The target is an endolysin from the Pseudomonas putida group.

Target sequence: MARIPSESAKGANVLRFLDLIAFSEGTSTIKASDDGYNVLYGGGLFQGYADHPRRKLTFPINGKPVTSTAAGRYQLLERYWDAYRVSLRLAGGFTPENQDRIAMQQIRERSALGDIKSGRIEQAIAKCSNIWASLPGNNYGQNPHKLEKLLAQWQKLGGALS

Starting minibinder sequence: DEDEDEDEEEKELRETLAEQEILYDRFKRKLKRVVEERGVKADYSLLFVPANLSDRSRLYAVLRNMMRLERFLFKNGVDPDAED

The two are predicted to dock like this:
Amino acid sequence: MARIPSESAKGANVLRFLDLIAFSEGTSTIKASDDGYNVLYGGGLFQGYADHPRRKLTFPINGKPVTSTAAGRYQLLERYWDAYRVSLRLAGGFTPENQDRIAMQQIRERSALGDIKSGRIEQAIAKCSNIWASLPGNNYGQNPHKLEKLLAQWQKLGGALS
Amino acid sequence: DEDEDEDEEEKELRETLAEQEILYDRFKRKLKRVVEERGVKADYSLLFVPANLSDRSRLYAVLRNMMRLERFLFKNGVDPDAED
Repeated sequence: MARIPSESAKGANVLRFLDLIAFSEGTSTIKASDDGYNVLYGGGLFQGYADHPRRKLTFPINGKPVTSTAAGRYQLLERYWDAYRVSLRLAGGFTPENQDRIAMQQIRERSALGDIKSGRIEQAIAKCSNIWASLPGNNYGQNPHKLEKLLAQWQKLGGALS
Repeated sequence: DEDEDEDEEEKELRETLAEQEILYDRFKRKLKRVVEERGVKADYSLLFVPANLSDRSRLYAVLRNMMRLERFLFKNGVDPDAED
């Protein structure tokens, strides 16, 4: 469950959407993890939140090596941690709360907060698909199973569909 | 001293923006090359940030455009981090 205070999250649906992203990215589903917040690229774990782990890791995806610095519950790249920490004036390290704040800002930048608050989750998913690759895009119906799975998970999280 | 702390925050902001603008310029050059070489369609609004923004607002706009450029380059088989 997302850890940013409810008042700062601007409502329960925003917290639920962060949980949905974590489910979609496959981080919060790692039982040994700290609810996904300490997950490295490829599913390993890092220790401590003083900074982004800054580990460049390579794993085969469909038989091809793919390298990334993605880390945390929402798989944020090192370069974007460095920039968002400054742009949002974040105090402290790569803490769970700061990971949540950055993800919320990225959602806000895609104009999806209103959709989330109103329960228009399909629209929110489509708008955010250029941030999180695990989210199905709006250009193609190529992944109807993926969208159906995410909508089912949204309801399991206590979200209503509008 | 509060004035010194604010100066340090503004200095860090300007340094961060300068670093991100170098990366942004690199990504923009790669987009132009991909479009010319492959004839693909691109969202050219990604090449521009509004004028007269504060440094903080400009950093937000640069980051937003950079992430979309990175996604486009990756979809077209271009490593945005590769040296030119």

All structures and binding changes described here are computed, not measured.

The first design makes two swaps in the binder, T16->M and D81->E. T16, on the first helix, rests against the target's A83 and V86, while D81, in a loop, forms a salt bridge with the target's R79. After these swaps, predicted affinity is about level with the starting binder's. M16 also reaches the target's D82, and E81 keeps the bridge, but the added contact brings no evident benefit. The starting binder remains the current lead.

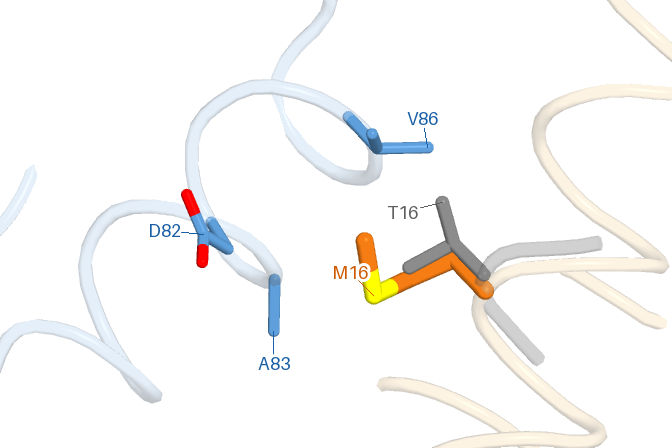
T16->M beside the target's D82, A83 and V86, with the old side chain gray, the new one orange and target residues blue. The close-ups each come from a single predicted structure, whose polar contacts are dashed; the text goes by what most predictions agree on, which may be fewer bonds.

Next comes A18->P, at a first-helix position with no steady target contact. This variant is a weaker predicted binder than the current lead, and it has no reliable modelled placement on the target. Proline lacks the backbone NH that a helix needs for hydrogen bonding, so it probably disturbs the helix carrying nearby interface residues.

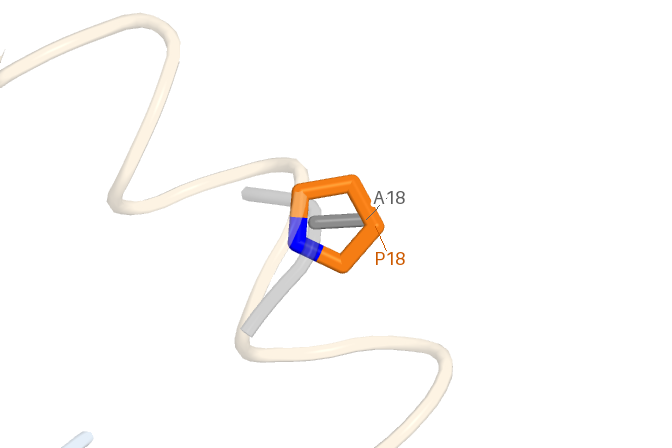
A18->P, with no target residue near enough to draw.

L59->V and E70->M both change the second helix. L59 lies against the target's S87, and E70 forms a salt bridge with the target's R79 and a hydrogen bond with its Y80. For this variant, we'd expect weaker binding than the current lead's. Its position on the target is uncertain. Methionine cannot replace the glutamate's charge pairing, and valine is shorter and less suited to helices than leucine, so either could be responsible.

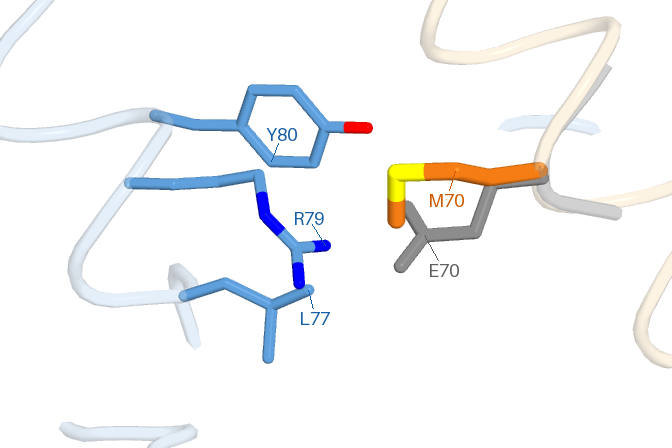
E70->M, overlaid on the current lead's pose, with the target's L77, R79 and Y80.

Another design combines R56->Q and Y60->N on the second helix. R56 hydrogen-bonds to the backbone of the target's V86 and S87 and sits against its like-charged R89. Y60 bonds to the S87 backbone and touches the target's S87, L88 and Q105. With these swaps, predicted affinity holds, and the lead is unchanged. Both new residues hydrogen-bond to S87, and Q56 also bonds to R89. Relief from charge repulsion may offset the lost packing.

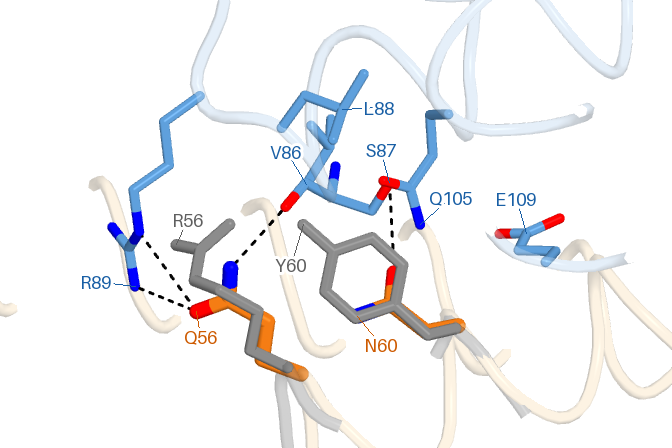
R56->Q and Y60->N near the target's V86, S87, L88, R89 and Q105.

R68->Q alters a binder arginine lying against the target's R110, and the accompanying E70->Y replaces the partner of the target's R79 and Y80. After both swaps, the binder shows a predicted loss in affinity. No dependable pose emerges. Losing the salt bridge at position 70 is again a plausible cause, though the swap at 68 may contribute.

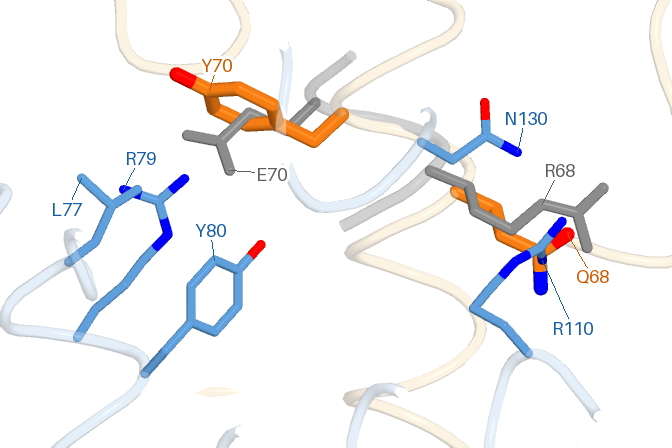
R68->Q and E70->Y with the target's R79, Y80, R110 and N130.

E9->K reverses a first-helix charge that only grazes the target's R89, and comes with D81->E at the loop's salt bridge to the target's R79. This variant is much the same as the current lead in predicted binding, and is not kept. K9 stays peripheral, the binder's E10 picks up a bridge to R89, and E81 keeps its own. Either acidic side chain seems to serve at position 81.

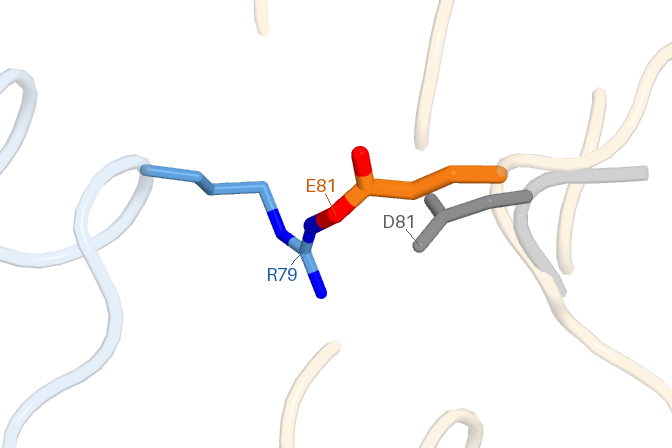
D81->E beside the target's R79.

M66->F changes a second-helix residue that packs against the target's Y80. Here we'd expect weaker binding than the current lead's. The variant cannot be placed on the target with confidence. A rigid ring may fit poorly where a flexible methionine can mould itself to the tyrosine.

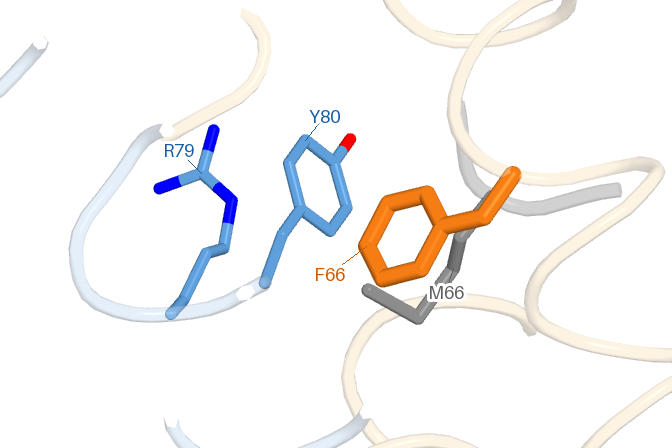
M66->F near the target's R79 and Y80.

Q20->Y replaces a first-helix glutamine that touches the target's A83. When this swap goes into the binder, predicted affinity rises sharply. Y20 keeps the A83 contact, packs against the target's R79 and hydrogen-bonds to its backbone. Tyrosine likely suits this spot because it offers both a broad surface and a hydroxyl at the end of a long reach. This design becomes the current lead.

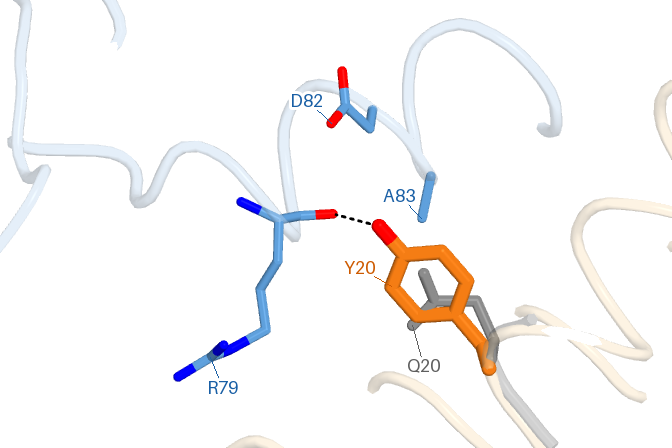
Q20->Y with the target's R79, D82 and A83.

The next design pairs Y20->I with L69->I. The binder's Y20 engages the target's R79 and A83, while L69, on the second helix, makes no lasting target contact. After these swaps, the binder shows a large predicted loss in affinity. I20 touches only A83, and I69 stays clear of the target. Like the original glutamine, isoleucine misses R79, suggesting that position 20 needs more than hydrophobicity, although an effect of I69 cannot be excluded.

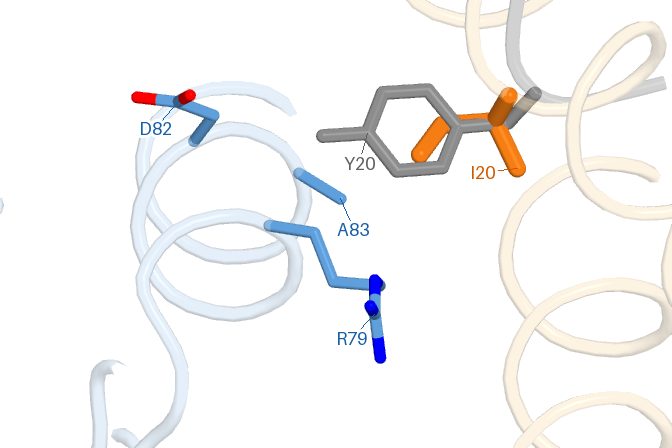
Y20->I with the target's R79, D82 and A83.

R71->T and K75->H lie late in the second helix. In the current lead, R71 rests on the target's A133, and K75 has no regular partner. This variant is comparable to the lead in predicted binding, so it is set aside. T71 just brushes the target's N130, and H75 its N139. This edge of the interface appears to contribute little.

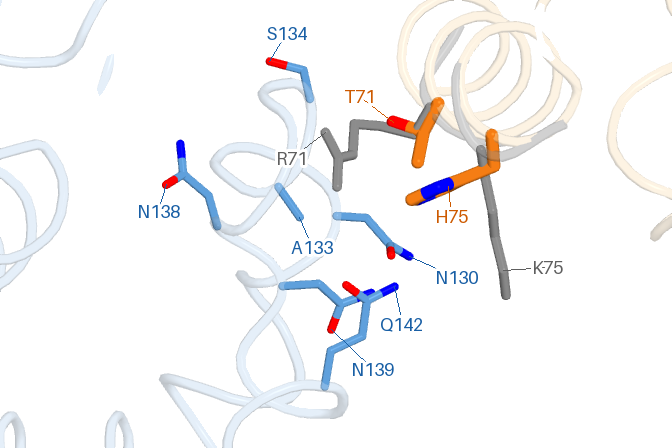
R71->T and K75->H near the target's N130, A133 and N139.

L63->V changes a second-helix leucine nestled among the target's Y80, A83 and Y84. It comes with E70->W, at the glutamate that holds the target's R79 and Y80. For this variant, we'd expect far weaker binding than the current lead's. No trustworthy pose is found. Valine may underfill the hydrophobic patch, while tryptophan removes a charge and adds bulk. The two effects cannot be separated.

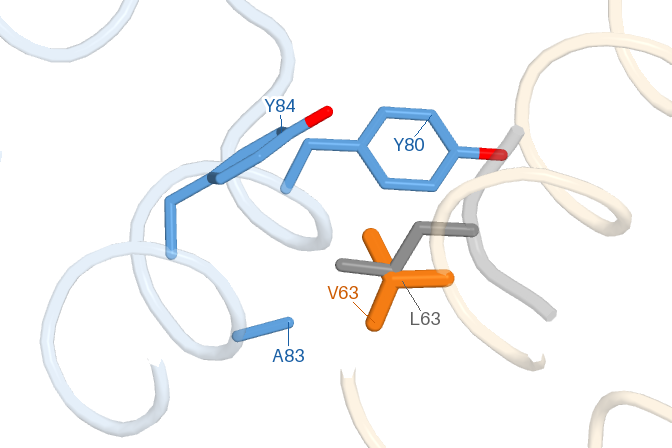
L63->V among the target's Y80, A83 and Y84.

Now take Y60->L with R68->S. In the current lead, Y60 spans the target's Y84, S87, L88, Q105 and E109 and bonds to the S87 backbone, while R68 touches the target's N130. With both swaps in the binder, predicted affinity rises. L60 packs on Y84, S87 and Q105, and S68 hydrogen-bonds to the target's R110. The binder's R64 also gains hydrogen bonds with the target's E109 and R110. Smaller side chains may let the helix settle better, and serine removes a positive charge near R110, but neither swap can be credited alone. Both carry forward into the new lead.

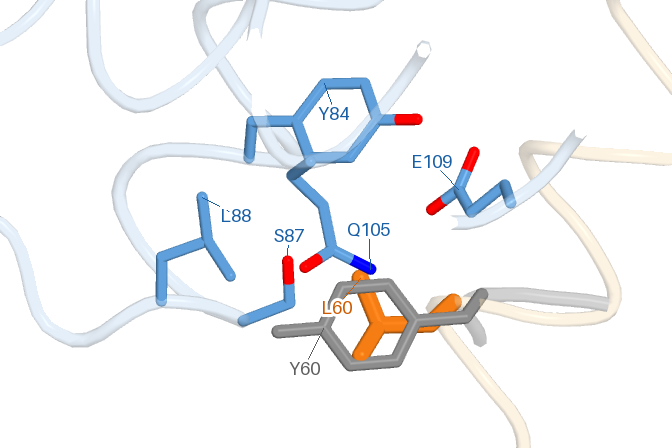
Y60->L with the target's Y84, S87, L88, Q105 and E109.

M66->I returns to the binder methionine lying on the target's Y80. After this swap, predicted affinity falls below the current lead's. I66 still touches Y80, but the binder's R64 and M67 lose backbone hydrogen bonds to the target, and its T16 leaves the target's A83. Since phenylalanine also fared worse, this position probably favors a flexible, unbranched chain.

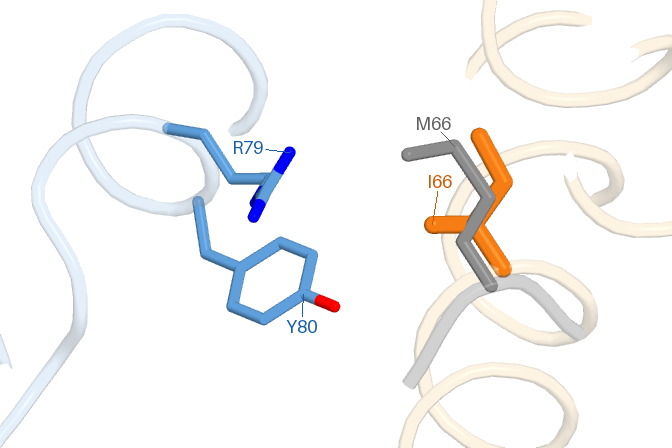
M66->I near the target's R79 and Y80.

L13->V and M67->L alter one residue on each helix. L13 touches the target's V86, while M67 packs on the target's Y80, Y84 and Q106 and bonds to Y80 through its backbone. This variant is on par with the current lead in predicted binding, and the lead stands. Both new side chains keep the same packing partners, although the backbone bond disappears. These sites seem to tolerate modest changes in hydrophobic shape.

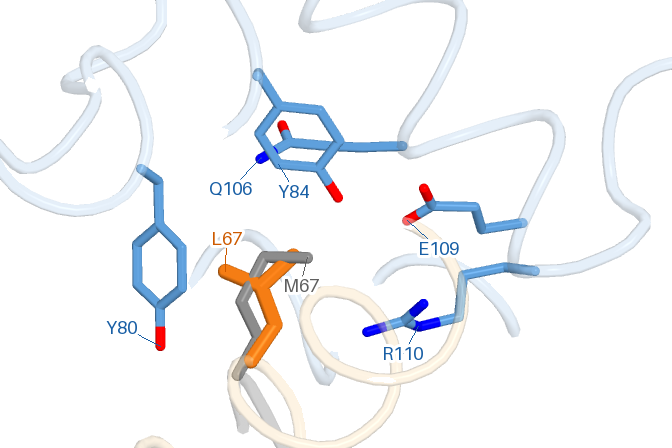
M67->L with the target's Y80, Y84 and Q106.

F27->L replaces a first-helix ring that only skims the target's R79 and Y80. For this variant, we'd expect about the same binding as the current lead's, and the swap is not kept. L27 has no consistent target contact, which suggests that the ring adds little.

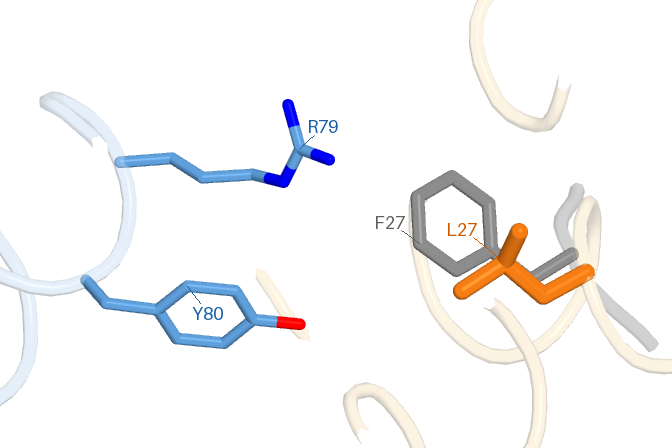
F27->L near the target's R79 and Y80.

The best design overall carries Q20->Y, Y60->L and R68->S. It has a confidently modelled interface and is predicted to bind far better than the starting binder.

Final sequence: DEDEDEDEEEKELRETLAEYEILYDRFKRKLKRVVEERGVKADYSLLFVPANLSDRSRLLAVLRNMMSLERFLFKNGVDPDAED

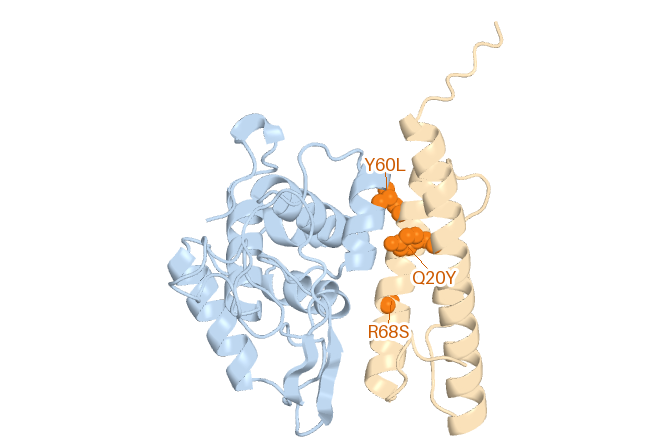
The final complex, with the target pale blue, the binder pale orange and side chains that differ from the start as orange spheres.

The predictions favor a binder that covers the target's Y80, A83, Y84, V86 and S87 with mostly hydrophobic side chains from two helices. On the binder, that means flexible methionine at 66, leucine retained at 59 and 63, and aliphatic residues at 13 and 67, where there is some latitude. The target's R79 is a key partner. Tyrosine at binder position 20, the clearest single improvement, packs against it and bonds to its backbone, while glutamate at 70 and either acid at 81 complement its charge. Leucine at 60 and serine at 68 are favored as a pair, with the serine bonding to the target's R110.

The predictions argue against proline within the first helix, phenylalanine or isoleucine at 66, and giving up Y20. Replacing E70 with an uncharged, bulky residue also looks risky: every such design fares worse, though each carries a second swap. The swaps tried at peripheral binder positions 9, 27, 71 and 75 leave predicted binding about where it was.